# Shaping an antibody against a DUF4258 protein

A tryptophan on a β-strand lies within the site chosen on this DUF4258 domain-containing protein from Pseudomonadota, along with a helical face and several loop residues. The binder was an antibody Fv, with its heavy chain (HC) and light chain (LC) each numbered sequentially.

Target sequence: MIDPVPMRMNEATALKVLREIAQDSAQVIFTHHDRKRMRQRKVSPVQVLTCLQRGIVSEPVALDMHGNWKLTVTHRVAGKDLDVAVAIDVPKRAIVITVF

Starting Fv: VH: QVQLVQSGAEVKKPGSSVKVSCKASGGNIKDLAISWVRQAPGQGLEWMGWILRYYDVANYAQKFQGRVIITADESSNTAYMELNSLKSEDTAVYYCAKASDSSGGLGGLVASKGGIIWGQGTMVTVSS VL: DIVLTQTPLSLPVSLGDQASISCRSSQSLVNSDGYTFLHWYLQKPGQSPKLLIYKVSNRASGVPDRFSGSGSGTDFTLKISRVEAEDLGVYFCSQVNANTDVTFGAGTKLELK

Predicted starting complex, target first:
């Protein structure tokens, strides 16, 4: 286990919001691109949701082209790190950008 | 379209507190990221912080950390900014604001084509 | 904190002049995804600020095409090609970054000579 680096206030807030959104799978949106990546990487939607619910921020929080918070969250699944890039479309949606 | 209407002007003594209200119409306050910005007479703008009541999250600018409390009351559809331990340099017009485009709405006032919705401002004067 | 420095602080003009206002940031405003959220506002006396330009160069709704924004990194410019009476007031630049607080420039007063 990697010890977490202390989070900035914006990262902590963004992660709290993401985890609350991810409690309802209907609020987590997968694109066609995401489904292709998930098939290539053999990652299930359940594994992605678990990463969003329990993972830690692995890159500084950014603003995407629309001004939404973008996070990259990492969680260990089946002995490997799963990374999910996601945008928060407030108040109630998270849009998966990619899985890697 | 969301509108933001603020409480009236206040005159306060140093060391006291002020609580400015910002009532929303055309939308539910719980779903709005509401920012607070102030402007001292003849000066520029200072961002103070924001709230999103839906998730019970609020962030404050470092300058105001420990003196400002930003809240929102769902039942009255109103956001509040309370500033404590007032000093003469806190004399300013206080604005509430939100981004008009809900898809780009962060409390950081991320602007888009639709712009920013501002309250009319509340003058707070701090004098002995 | 990111500091935004505007120059000039006062810009006297005649109607019909071209005007140019600078905003310089203490740090690069390019975030980790390559986007820059640098905005320009106009505030007229007794009014709330109005958005003119968002994301460096995009005009907000209803803003005439005589307003243009440009720049990158740390240096940004607002230009007005032909100043009209309704353009008088105080112009502010603003930055938004996921890693820092929102900050504003000190303002540039556009006024008649």
């Amino acid at each position: 286990m990697i010890d977490p680096v202390p989070m900035r206030m914006n990262e902590a807030t963004a992660l709290k919001v993401l985890r609350e959104i991810a409690q309802d799978s209907a609020q987590v949106i997968f694109t066609h691109h995401d489904r292709k990546r998930m098939r290539q990487r053999k990652v299930s939607p359940v594994q992605v949701l678990t990463c969003l619910q329990r993972g830690i921020v692995s890159e500084p929080v950014a603003l995407d082209m629309h001004g939404n918070w973008k996070l990259t969250v990492t969680h260990r699944v089946a002995g490997k790190d799963l990374d999910v890039a996601v945008a928060i479309d407030v108040p109630k949606r998270a849009i998966v950008i990619t899985v890697f | 379209q969301v509108q933001l209407v603020q409480s009236g002007a206040e005159v306060k003594k140093p060391g006291s507190s002020v609580k400015v209200s910002c009532k929303a119409s055309g939308g539910n306050i719980k779903d709005l990221a509401i920012s607070w910005v102030r402007q001292a007479p003849g000066q520029g703008l200072e961002w103070m912080g924001w709230i999103l009541r839906y998730y019970d999250v609020a962030n404050y600018a470092q300058k105001f950390q420990g003196r400002v409390i930003i809240t929102a009351d769902e039942s009255s559809n109103t956001a509040y900014m309370e500033l404590n331990s007032l000093k003469s340099e806190d004399t300013a017009v206080y604005y509430c604001a939100k981004a008009s485009d809900s898809s780009g709405g962060l409390g950081g006032l991320v602007a888009s084509k639709g712009g920013i919705i501002w309250g009319q401002g509340t003058m707070v004067t701090v004098s002995s | 904190d990111i500091v935004l420095t505007q120059t000039p602080l006062s810009l006297p003009v005649s109607l019909g002049d071209q005007a140019s206002i600078s905003c310089r940031s203490s740090q690069s405003l390019v975030n980790s995804d390559g986007y820059t959220f640098l905005h320009w506002y106009l505030q007229k006396p007794g009014q709330s600020p109005k958005l003119l330009i968002y994301k460096v160069s995009n005009r907000a709704s209803g803003v005439p095409d005589r307003f243009s924004g440009s720049g990158s990194g740390t240096d940004f410019t607002l230009k007005i090609s032909r100043v009209e009476a309704e353009d008088l007031g105080v112009y502010f630049c603003s930055q938004v970054n996921a890693n820092t607080d929102v900050t504003f420039g000190a303002g540039t007063k556009l006024e008649l000579k």

All structures and changes in binding were predicted by computer, and none was measured in the laboratory. Each variant was built on the best design so far, called the reference, and compared with it.

## Around the target's Val90

The variant HC S102F + LC S32V ranked about level with the starting reference. In CDR-H3, HC Ser102 had grazed target Asp89 and Val90, while phenylalanine grazed only Val90. In CDR-L1, LC Val32 kept a faint contact with target Ala62 but lost one with Pro60. Neither greasier side chain found real packing, and both were dropped.

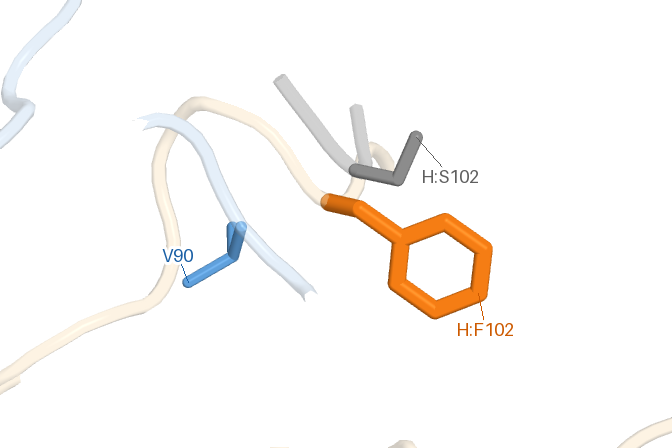
HC S102F beside target Val90, with the old side chain gray, the new one orange and target residues blue. Only one of the repeated predictions is pictured each time, with dashes for its possible hydrogen bonds; the text goes by what most predictions agree on, which may be fewer bonds.

With HC A33V, predicted affinity was higher. Alanine at this CDR-H1 position had no steady target contact, whereas valine just reached target Val90. Its two extra carbons may have improved the nonpolar fit or supported neighboring loops. This variant became the reference.

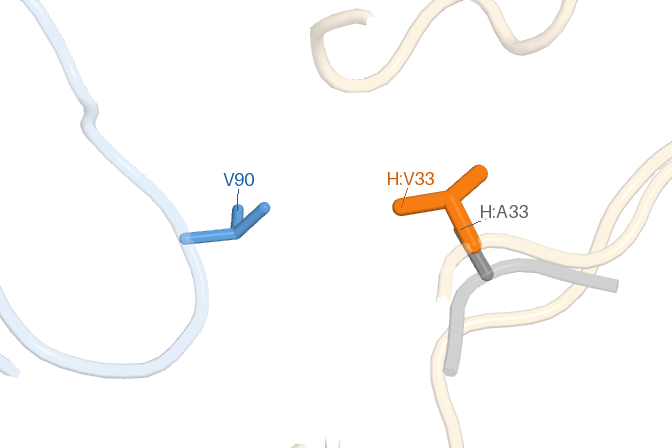
HC A33V with target Val90.

HC G105W + LC A98Q scored far below the reference. In CDR-H3, tryptophan packed against target Val17, Trp69, Ile88 and Val90, but the glycine's backbone hydrogen bond to target Gly67 disappeared. In CDR-L3, LC Ala98 had bonded through its backbone to target Asn10 and packed against Val61, Ala62 and Leu63; glutamine only skimmed those three. Either larger residue could have disturbed a close backbone approach, and neither was kept.

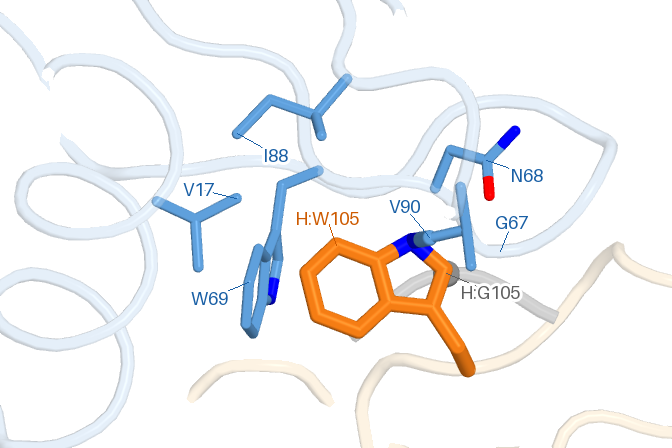
HC G105W among target Val17, Gly67, Asn68, Trp69, Ile88 and Val90.

## The light-chain loops and CDR-H2

Predicted binding was weaker for LC S32L + K55P + T100D, which was discarded. LC Leu32 gained packing on target Pro60 and Ala62, and LC Asp100 brushed target Asn10 as threonine had. Proline in CDR-L2, however, could not replace the hydrogen bond from LC Lys55 to the target's Met65 backbone. Bonds from HC Asn59 to target Asn10 and LC Asn99 to target Val61 also vanished, so the polar losses may have outweighed the new packing.

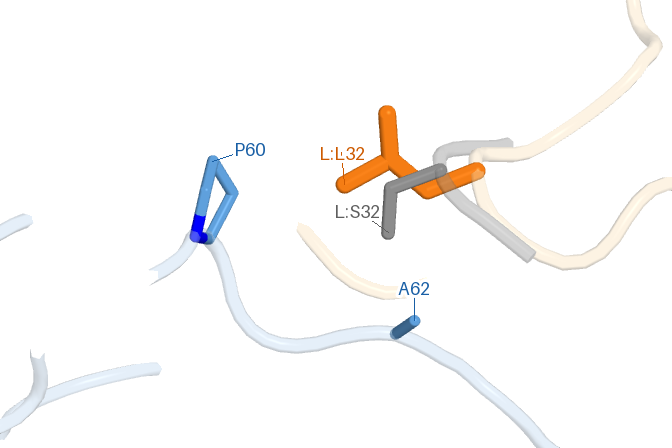
LC S32L with target Pro60 and Ala62.

HC L52A + LC N97D ranked far lower and was also dropped. Shortening HC Leu52 in CDR-H2 removed its packing on target Val90, and HC Tyr55 lost contact with target Glu20. LC Asp97 lightly touched target Leu63, which asparagine had not. Lost hydrophobic cover and a charge beside a nonpolar residue were both plausible causes.

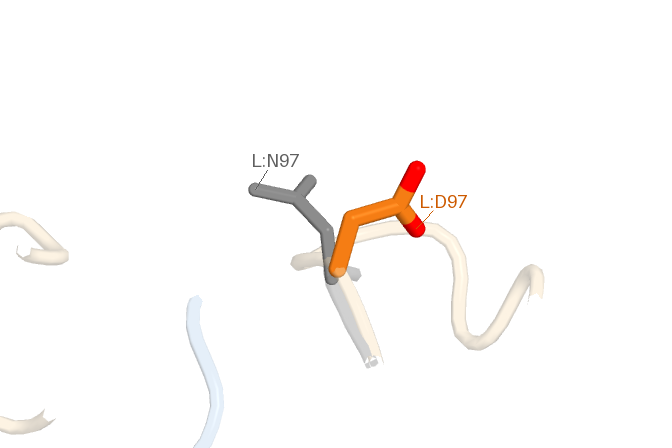
LC N97D, with no target residue near enough to be drawn.

## The target's helix and Leu63 strand

HC Y55I lowered predicted affinity. The CDR-H2 tyrosine had packed on target Val17, Glu20, Ile21 and Pro91 and hydrogen-bonded to the Pro91 backbone, linking helix and loop. Isoleucine retained only Val17 and Glu20, and nearby HC Leu52 and Val57 lost packing too. A short, branched side chain apparently could not span the site, so tyrosine stayed.

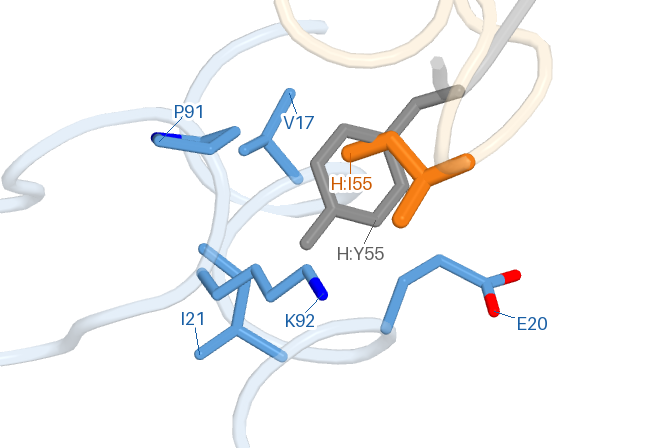
HC Y55I with target Val17, Glu20, Ile21, Pro91 and Lys92.

The pair HC Y55F + LC A98N scored below the reference and was set aside. Phenylalanine preserved the ring's packing but, lacking a hydroxyl, lost the bond to target Pro91. LC Asn98 bonded to the target's Leu63 backbone, yet gave up the Asn10 bond and packed only on Ala62. With both sites altered, the hydroxyl's own value remained uncertain.

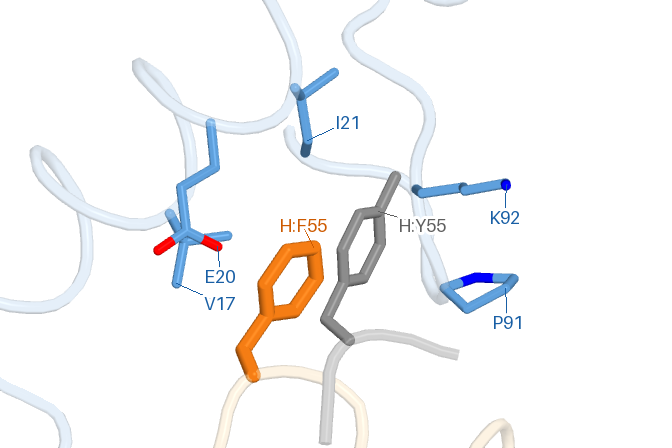
HC Y55F with target Val17, Glu20, Ile21, Pro91 and Lys92.

Predicted binding was essentially unchanged by LC N31S. The CDR-L1 asparagine had hydrogen-bonded to the target's Leu63 backbone, which the shorter serine scarcely reached. That bond seemed to contribute little, though the reference kept its asparagine.

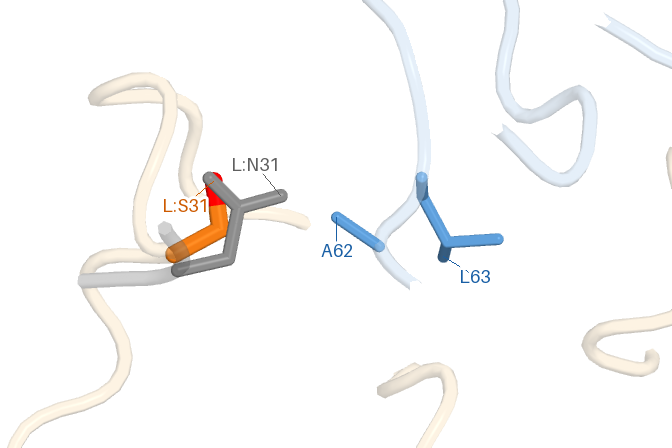
LC N31S beside target Ala62 and Leu63.

For HC Y55D, predicted affinity was far lower. The complex could not be modelled with confidence, so no new contacts could be assigned. Aspartate removed the ring and would have put a negative charge near target Glu20 and its nonpolar neighbors, a likely mismatch. Tyrosine was retained.

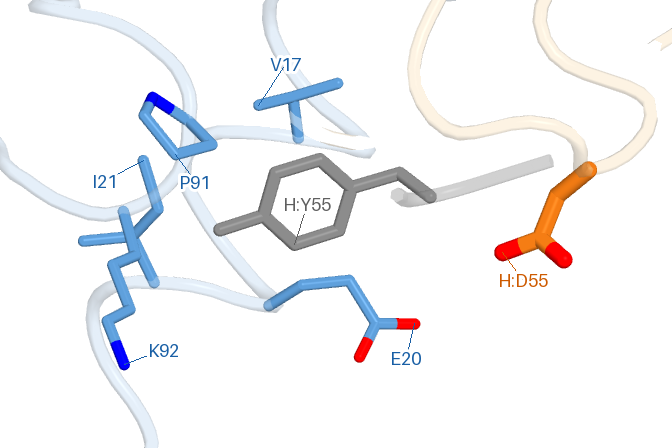
HC Y55D laid onto the reference pose, with target Val17, Glu20, Ile21, Pro91 and Lys92.

## HC Trp50 and CDR-H3

HC W50E + V110F ranked far below the reference. In CDR-H2, HC Trp50 had packed on target Thr13, and in CDR-H3, HC Val110 had rested on target Gly67. Neither replacement held a steady contact, and HC Leu52 and Tyr54 lost packing on target Val90 and Pro91. This spread of losses suggested a shifted interface, and the variant was abandoned.

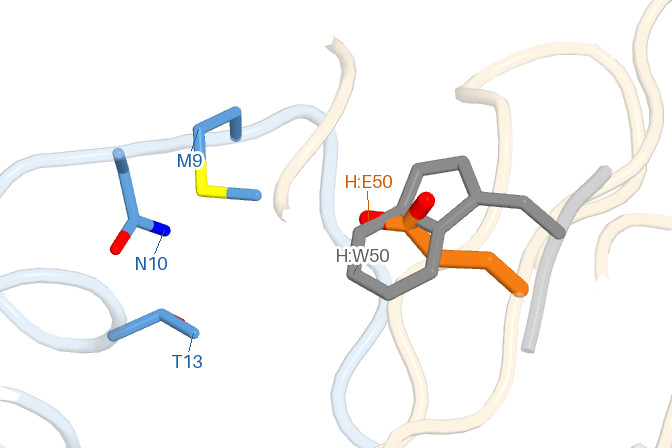
HC W50E with target Met9, Asn10 and Thr13.

HC S103D + L106H weakened predicted binding. Aspartate lost the hydrogen bond that HC Ser103 had made to target Asn68. HC Leu106 had packed against target Val17, Trp69 and Val90, while histidine reached only Trp69. A polar ring probably suited this hydrophobic patch less well, although the edits were not separated. Neither was carried forward.

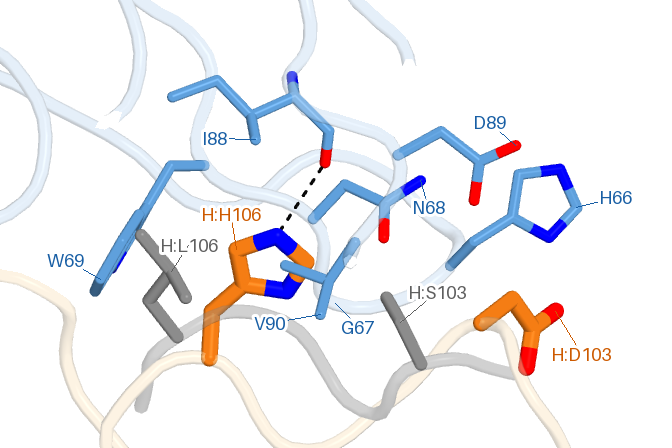
HC L106H + S103D with target His66, Gly67, Asn68, Trp69, Ile88, Asp89 and Val90.

## CDR-L3 and the target's Pro91 loop

The variant HC Y54R + HC S102R + LC A98S scored above the reference and replaced it. LC Ser98 kept the bond to target Asn10 and packing on Val61 and Ala62, exchanging Leu63 packing for a hydrogen bond to the Val61 backbone. A small hydroxyl-bearing residue plausibly suited this close approach. HC Arg102 just reached target Asp89 and Val90, where serine now had no steady contact. HC Arg54 lost tyrosine's packing on target Pro91 and lay against the like-charged Lys92. No single edit could be credited.

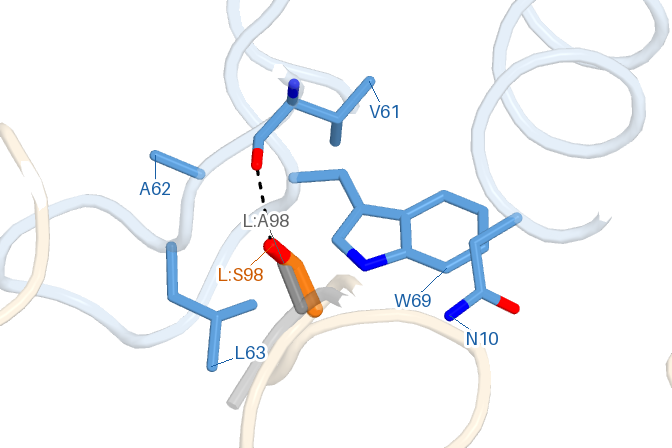
LC A98S with target Asn10, Val61, Ala62, Leu63 and Trp69.

LC S98G + N99D left predicted affinity about the same and was not adopted. Glycine lost the serine's hydrogen bonds and packing, and both new residues made only light contacts around target Arg8, Met9 and Trp69. HC Val110 gained packing on target Leu63, but the contacts did not clearly explain this tolerance.

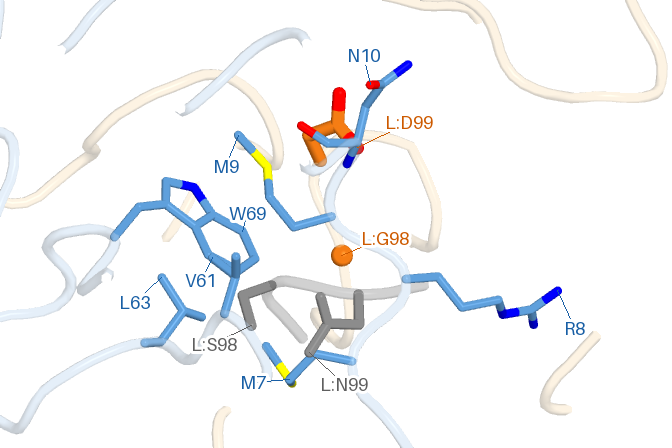
LC S98G + N99D with target Met7, Arg8, Met9, Asn10, Val61, Leu63 and Trp69.

## CDR-H3 and CDR-L1 along the strands

Predicted binding was stronger with HC A99P + S103G, which became the reference. HC Ser103 had by then only grazed target His66 and Asn68; glycine instead formed a backbone-to-backbone hydrogen bond with target Val90. HC Asp56 also gained a backbone bond to target Lys16. Neither residue at HC position 99 had steady target contact. Proline may have stiffened the base of CDR-H3 while glycine let the loop turn toward the target.

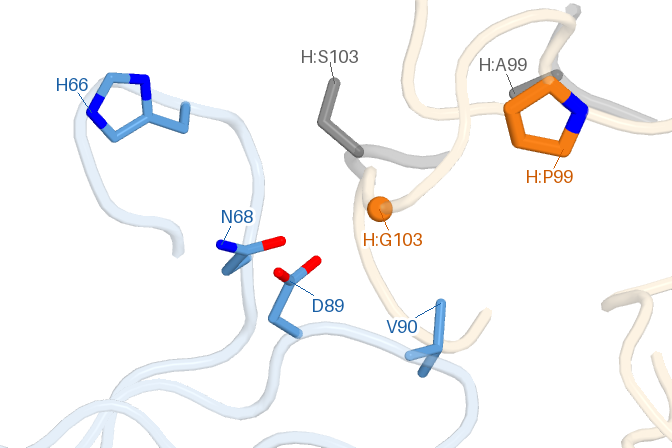
HC S103G + A99P with target His66, Asn68, Asp89 and Val90.

LC F37K ranked far lower and was rejected. The CDR-L1 phenylalanine had covered target Leu63 and Gly67. Lysine packed on Leu63 and bonded to its backbone but left Gly67. Farther away, HC Trp50 lost target Thr13, and HC Arg102 lost a salt bridge to target Asp89. A flexible, charged chain seemed a poor substitute for the flat ring.

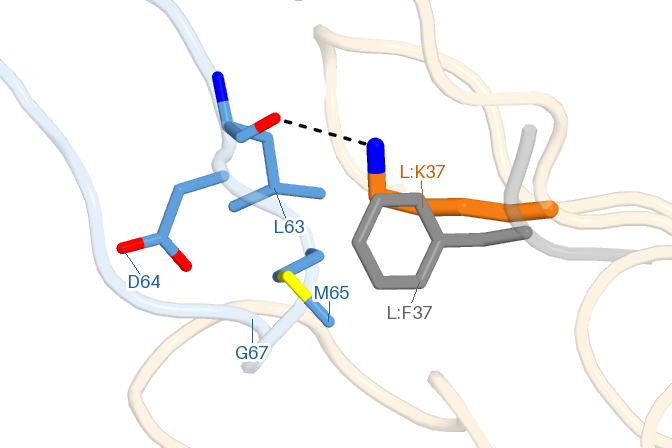
LC F37K with target Leu63, Asp64, Met65 and Gly67.

## What the target wants from a binder

The best design carried HC A33V + Y54R + A99P + S102R + S103G and LC A98S. It ranked far higher than the start, with a confidently predicted interface.

Final Fv: VH: QVQLVQSGAEVKKPGSSVKVSCKASGGNIKDLVISWVRQAPGQGLEWMGWILRRYDVANYAQKFQGRVIITADESSNTAYMELNSLKSEDTAVYYCAKPSDRGGGLGGLVASKGGIIWGQGTMVTVSS VL: DIVLTQTPLSLPVSLGDQASISCRSSQSLVNSDGYTFLHWYLQKPGQSPKLLIYKVSNRASGVPDRFSGSGSGTDFTLKISRVEAEDLGVYFCSQVNSNTDVTFGAGTKLELK

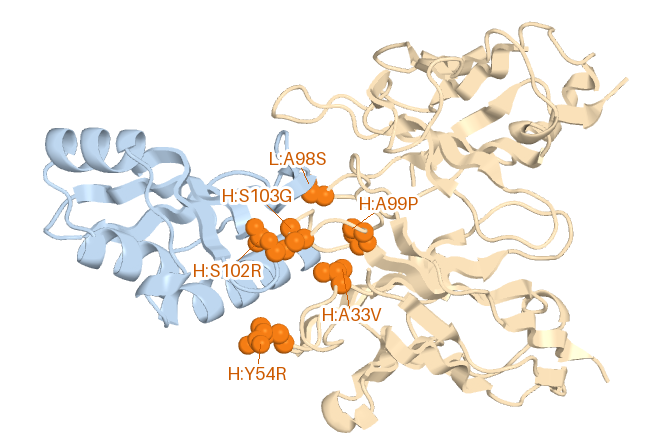
The final complex, with the target pale blue, the binder pale orange and side chains that differ from the start as orange spheres.

The predictions favored two aromatic anchors: HC Tyr55 between the target's helix and Pro91, and LC Phe37 over target Leu63 and Gly67. They also favored HC Val33 beside target Val90. Evidence from combined edits supported keeping HC Trp50, Leu52 and Val110, along with HC Leu106 on the hydrophobic patch around target Trp69.

Small residues suited the close approaches: glycine at HC 103 and 105, and serine, alanine or glycine at LC 98. HC Pro99 accompanied the favored CDR-H3 arrangement. Around these, the final model paired HC Arg102 with target Asp89, LC Asp33 with target Lys70, and LC Lys55 with the target's Met65 backbone, although none of these pairings was tested alone.

The predictions disfavored replacing the aromatic anchors with charged residues, shortening HC Tyr55, and combinations that added bulk at HC 105 or LC 98. Extra hydrophobic bulk at LC 32 brought no evident predicted benefit.